Editing a nanobody against a Dictyoglomus transposase domain

The binder covers a patch of strands on a Dictyoglomus transposase IS4-like domain-containing protein, along with neighboring loops and a helical end. The surface mixes aliphatic side chains and tyrosines with charged groups. All structures and binding effects here are computed estimates, not measurements.

Target: MILLIESISLLLPLIPKGTVFIFDREFTYRRLMEFLKDKGMNFVIRLKKNVYVNEKLITMLPKGIYEGVLIHGIVANVYIRGYEVINGKEDFYAYVTSLPKESIE

Starting nanobody: QVQLQESGGGLVQPGGSLRLSCAASGSISSFSFLGWYRQAPGKQRELVAAIIIGVITEYADSVKGRFTISRDNAKNTVYLQMNSLKPEDTAVYYCTAERLRTGRDYWGQGTQVTVSS

Here is the predicted structure of the unmutated complex.
Amino acid sequence: MILLIESISLLLPLIPKGTVFIFDREFTYRRLMEFLKDKGMNFVIRLKKNVYVNEKLITMLPKGIYEGVLIHGIVANVYIRGYEVINGKEDFYAYVTSLPKESIE
Amino acid sequence: QVQLQESGGGLVQPGGSLRLSCAASGSISSFSFLGWYRQAPGKQRELVAAIIIGVITEYADSVKGRFTISRDNAKNTVYLQMNSLKPEDTAVYYCTAERLRTGRDYWGQGTQVTVSS
Repeated sequence: MILLIESISLLLPLIPKGTVFIFDREFTYRRLMEFLKDKGMNFVIRLKKNVYVNEKLITMLPKGIYEGVLIHGIVANVYIRGYEVINGKEDFYAYVTSLPKESIE
Repeated sequence: QVQLQESGGGLVQPGGSLRLSCAASGSISSFSFLGWYRQAPGKQRELVAAIIIGVITEYADSVKGRFTISRDNAKNTVYLQMNSLKPEDTAVYYCTAERLRTGRDYWGQGTQVTVSS
């Protein structure tokens, strides 16, 4: 995590503000999300199914967009797609993002 | 109300390519989900590829490296480029779109893809 943030920091002068960083579900760290927001960047990170959104387990929430919710100790937007069948197996799809609701409506 | 119309399906030999198109009767830039599903006889409908919240692409493992989802917002069209086709890719392919603001999802009627010698 520290090396990732340091690497991004070195590149920031070359990266336009508002750039959207995309991460897989192993990267749902509060420190990373706070760092990106503090630098005027955006993120979209895939969520695991064992996370809580406003103190509710994410798999208990219906499909939709959840604006300004508490997740991993930060306030962000969450898009819940729900379960999808892929390769004959069911998997869960949801994302936390700094993008405004209007950008993902 | 948005209508979705698939085209580009057909019969192709193994190793061949097809490009599916999905024309929308309205703007696709506002959809939170643009995707392709497929269903083979006797099997569950499954997600093949999707563009999610305008920025994320997801693919089934079985098609990664062979299929590419894309879109052209000016033409209100979603594409699925299918390369290195295999008999197991034989299915009816469906285009779908979801708009979170209204909570509505839209489905095309499907286009048959048959991969056979």

Numbering is sequential along each chain. Every edit is to the binder, and each mutant is made from and compared with the current lead, initially the starting nanobody.

1. The S30R, I53G form of the binder is predicted to grip the target far less tightly. In CDR1, S30 only grazes target E105, whereas I53 in CDR2 rests against target V44, Y79 and I104. The mutant has no reliable pose. Removing the hydrophobic side chain at 53 is the likelier cause, though the edits are not separated.

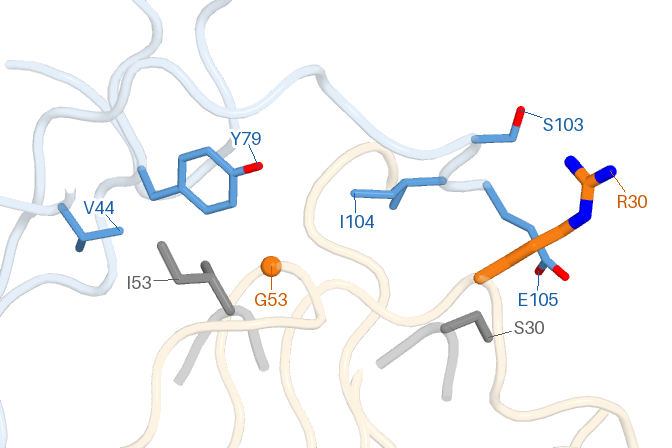
I53G and S30R near target V44, Y79, I104 and E105, with old side chains gray, new ones orange and target residues blue. Dashes in these pictures mark polar contacts in a single prediction; the text goes by what most predictions agree on, which may be fewer bonds.

2. With F33M, I53V and R101K, predicted affinity worsens sharply. In the lead, F33 (CDR1) lies against target R81, and R101 (CDR3) forms a salt bridge with target E105. Each edit keeps the general chemistry but changes shape or reach. No dependable pose emerges, and no single edit can be blamed.

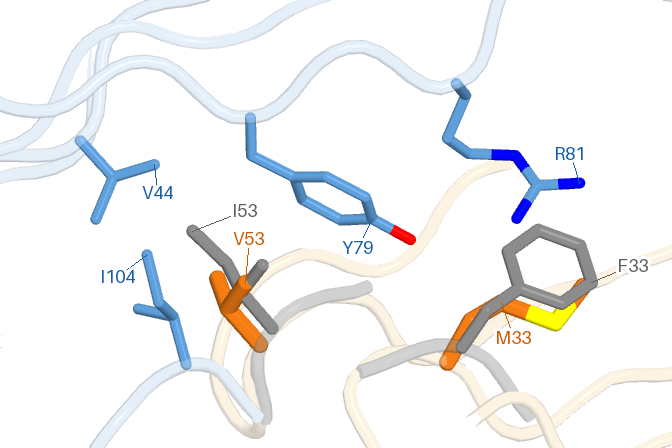
I53V and F33M near target V44, Y79, R81 and I104.

3. For E58D, the computed result is weaker binding. E58 in CDR2 touches target Y93 and hydrogen bonds to target Y95. Aspartate keeps the charge but is a methylene shorter, so it may not reach these tyrosines; its pose is uncertain.

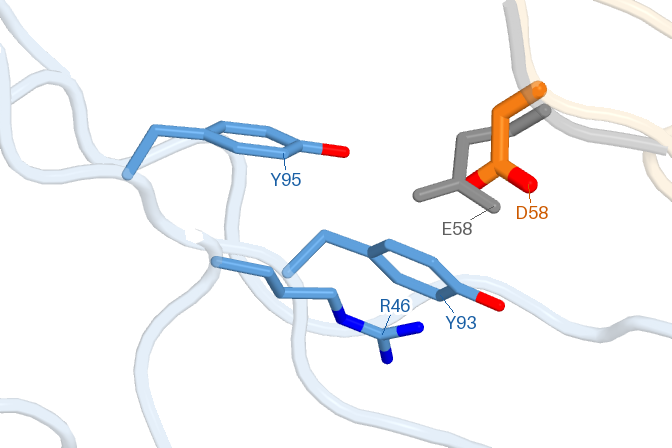
E58D near target R46, Y93 and Y95.

4. The L100I form is expected to hold the target about as tightly. L100 in CDR3 contacts target G64, I65 and Y79; isoleucine keeps these neighbors and adds K63. The site apparently accepts either isomer, and the lead is unchanged.

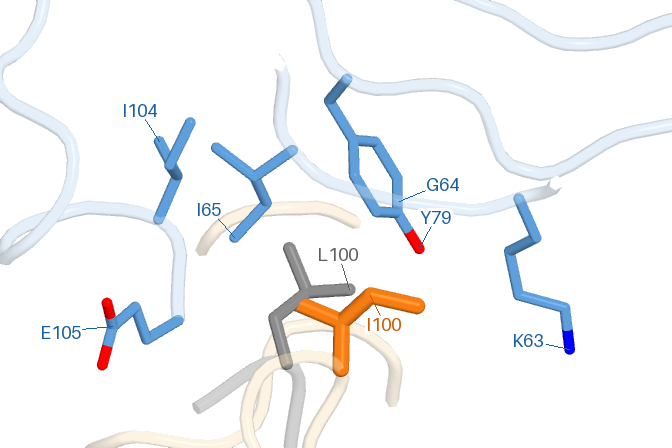
L100I near target K63, G64, I65 and Y79.

5. With F33L, predicted affinity falls. Leucine removes the flat ring that lies against target R81 and may fit that spot poorly, but there is no trustworthy pose to confirm this.

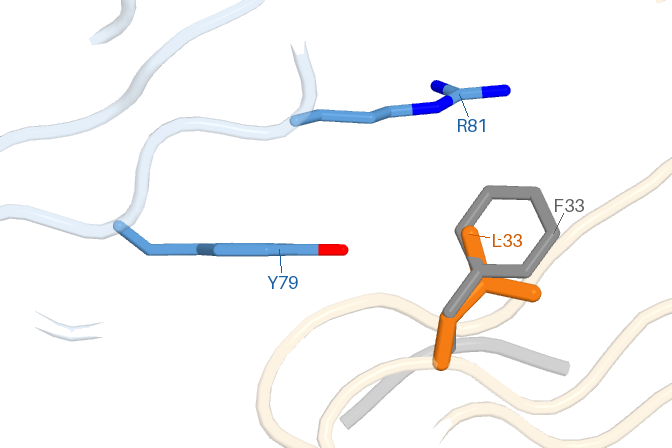
F33L near target Y79 and R81.

6. For I53T, computed binding is much weaker, and the mutant cannot be placed with confidence. Threonine is branched like isoleucine, but smaller and polar. Target V44, Y79 and I104 probably need a full-sized hydrophobic partner, which also fits the mutants carrying glycine and valine here.

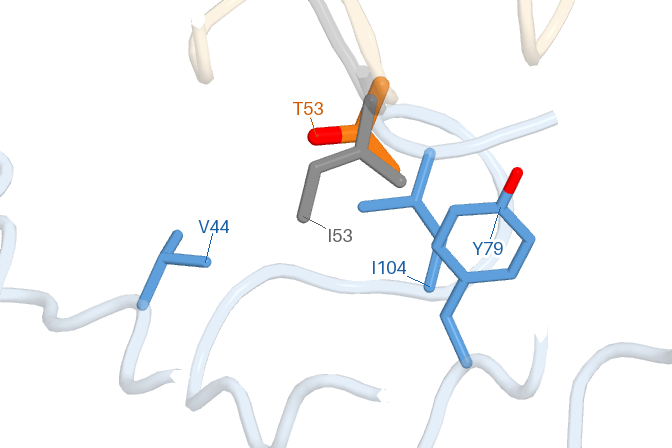
I53T near target V44, Y79 and I104.

7. The I52R, I56V, E98R form is predicted to grip far less tightly. In CDR2, I52 lies on target Y79 and Y95, and I56 on V44 and Y95. E98 in CDR3 forms salt bridges with target K63 and R81. The edits plausibly disturb hydrophobic packing and bring like charges together, but without a reliable pose their shares are unknown.

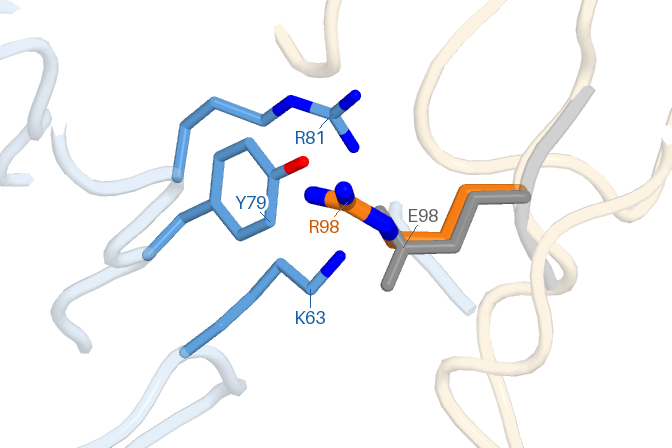
E98R near target K63, Y79 and R81, with the mutant laid onto the lead's pose.

8. With F31L, E58P and E98T, expected affinity drops steeply, and no clear pose remains. F31 in CDR1 only brushes target E105. The other edits remove the carboxylates facing target Y95, K63 and R81, and proline may also distort the backbone, so they are the stronger suspects.

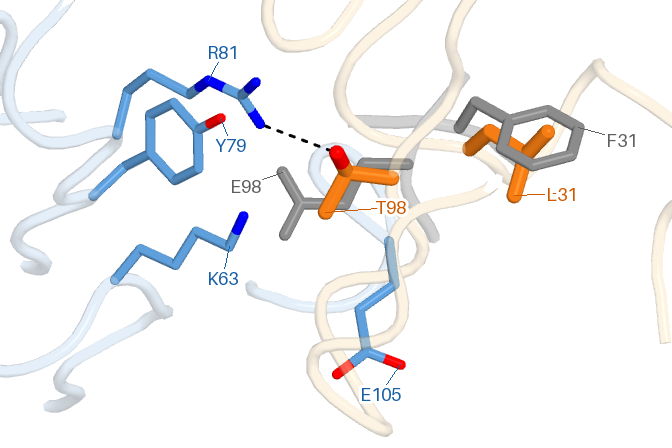
E98T and F31L near target K63, Y79, R81 and E105.

9. For R104E, computed binding is essentially unaltered. Neither side chain at this CDR3 position makes lasting contact with the target, which probably explains why a charge reversal matters so little. The edit is not kept.

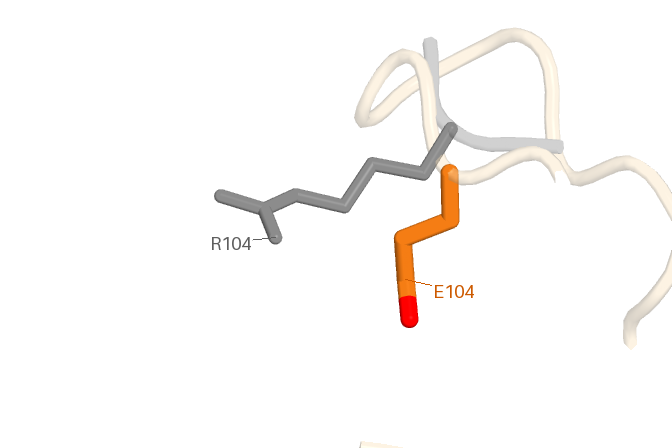
R104E, with no target residue close enough to be drawn.

10. The S32R form is predicted to hold the target less tightly. S32 in CDR1 sits at the fringes of target Y79, I104 and E105. Arginine could in principle pair with E105, but may be too bulky for the space; the pose is unresolved.

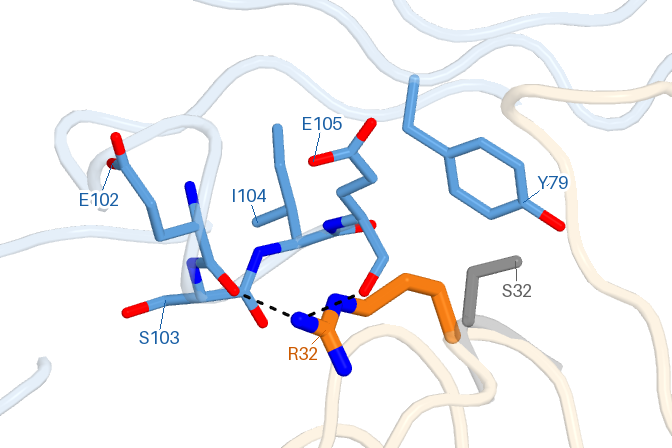
S32R near target Y79, I104 and E105.

11. With F33I, predicted affinity improves, and this mutant becomes the current lead. Isoleucine still lies against target R81, but the binder shifts. Binder S30 and S32 gain hydrogen bonds to the backbone of target E105, and I53 reaches target Y95, while framework Y37 loses its bonds to target R81 and E84. The new seating may account for the gain, though the contacts do not explain why leucine differs.

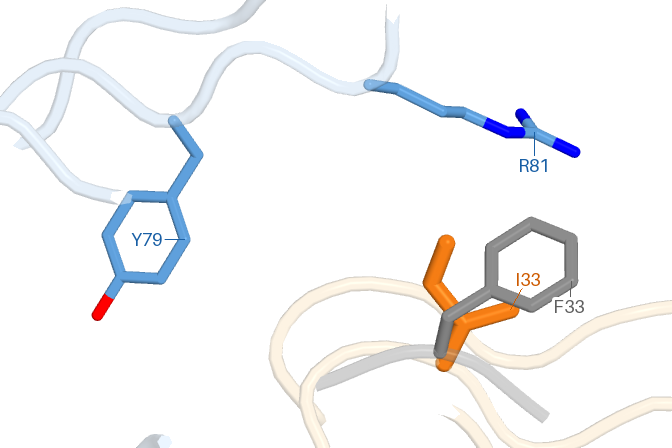
F33I near target Y79 and R81.

12. For S32A, G54E and E58M, computed binding is far weaker, with no dependable pose. Alanine lacks the hydroxyl with which S32 bonds to the backbone of target E105, and methionine cannot keep the salt bridge that E58 now makes with target R81. Glutamate adds bulk and charge where G54, in CDR2, skims target I104. Any of these could contribute.

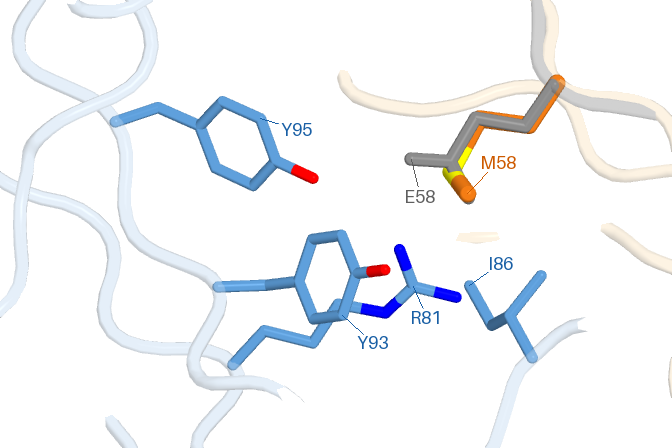
E58M near target R81, I86, Y93 and Y95, with the mutant laid onto the lead's pose.

13. The S30R, I33F form is predicted to grip more tightly and becomes the current lead. The pose shifts again, with the restored F33 against target R81. Binder Y37 regains its hydrogen bonds to target R81 and E84, and S32 settles on target Y79. The backbone bonds to target E105, the I53 contact with Y95 and the E58 salt bridge are lost.

This lead differs from the start only by S30R, which therefore appears helpful and points to I53G as the problem in mutant 1. Yet R30 hardly reaches target E105, so its contacts do not explain the benefit.

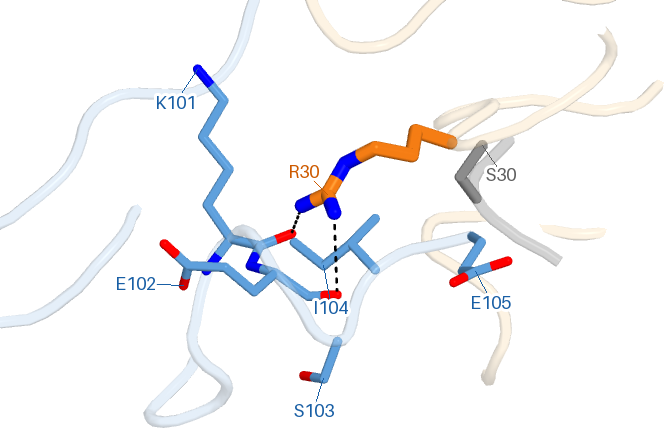
S30R near target K101, E102, S103, I104 and E105.

14. With F31R, L100K and R101G, predicted affinity rises, and all three edits enter the current lead. F31 has no stable contact, whereas R31 lies along target I104 and E105 and hydrogen bonds to the backbone of E102 and E105. Arginine suits the exposed carbonyls at a helix end. Binder S32 also gains a bond to the backbone of target I104.

K100 gives up leucine's packing against target I65, K101 and I104, while position 101 has no lasting contact before or after. Binder E58 loses its bond to target Y95, and E98 its bridge to target K63. R31 plausibly outweighs these losses, but is not tested alone.

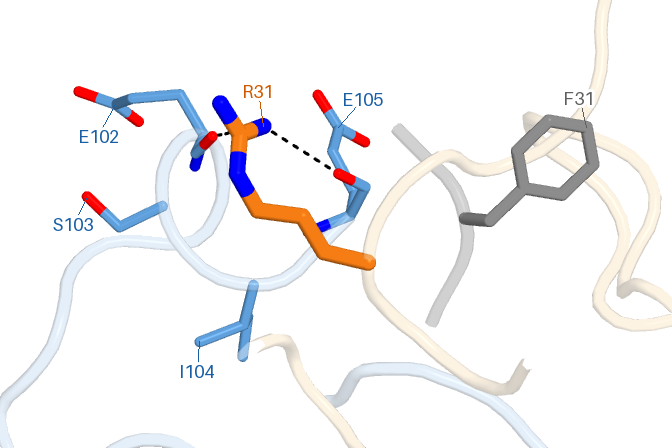
F31R near target E102, S103, I104 and E105.

15. For I52A and G103R, computed binding is much weaker, and the pose moves. Alanine loses the packing of I52 against target Y79 and Y95. In CDR3, R103 merely grazes target K63, as glycine does. Lost hydrophobic contact is the likelier cause, although repulsion from the lysine may contribute.

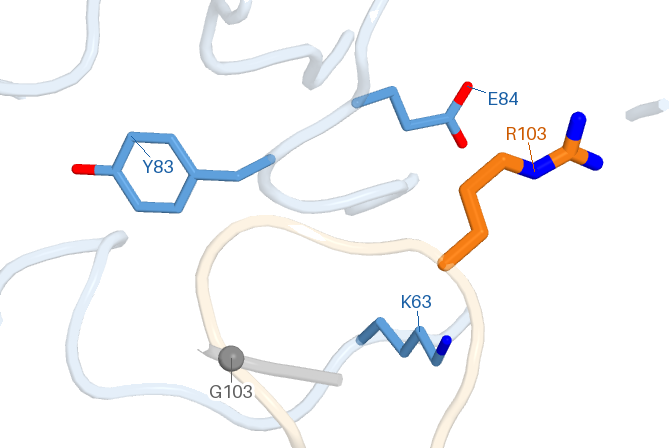
G103R near target K63, Y83 and E84, with the old binder laid onto the new pose.

16. The R31H, I56N, D105Y form is predicted to grip far less tightly and has no reliable pose. Histidine lacks arginine's reach toward the target's helix end. Asparagine puts a polar group where I56 meets target I22, V44 and Y95. Tyrosine removes the charge with which D105, in CDR3, bridges to target K63 and R81. These effects cannot be separated.

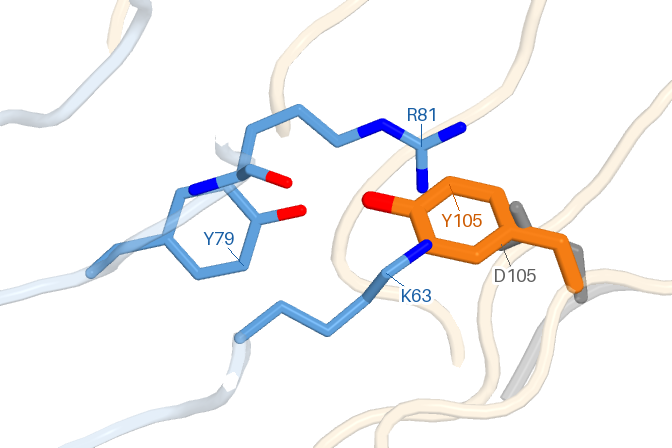
D105Y near target K63, Y79 and R81, with the mutant laid onto the lead's pose.

The best design is mutant 14, carrying S30R, F31R, L100K and R101G. It is predicted to bind far better than the start, with a confidently modelled interface.

Best design: QVQLQESGGGLVQPGGSLRLSCAASGSISRRSFLGWYRQAPGKQRELVAAIIIGVITEYADSVKGRFTISRDNAKNTVYLQMNSLKPEDTAVYYCTAERKGTGRDYWGQGTQVTVSS

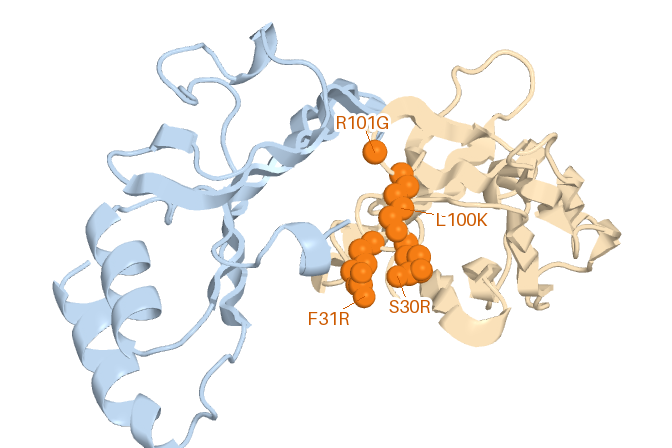
The whole final complex, with the target pale blue, the binder pale orange and side chains that differ from the start as orange spheres.

The predictions favor isoleucines at binder positions 52, 53 and 56, covering target I22, V44, Y79, Y95 and I104, with the clearest evidence at 53. They favor acids at 98 and 105 facing the target's basic K63 and R81, glutamate at 58 beside target Y93, and phenylalanine or isoleucine at 33 against R81. Near the target's helix end, they favor arginine at 30 and 31 and a small serine at 32. Framework Y37, Q44, E46, L47, A60 and D61, never edited, cover target E84 through N87.

The changes to avoid, by these predictions, are smaller or polar replacements for the CDR2 isoleucines, loss of the acids facing K63 and R81, aspartate at 58, leucine at 33 and arginine at 32. Binder positions 100, 101 and 104 appear more tolerant.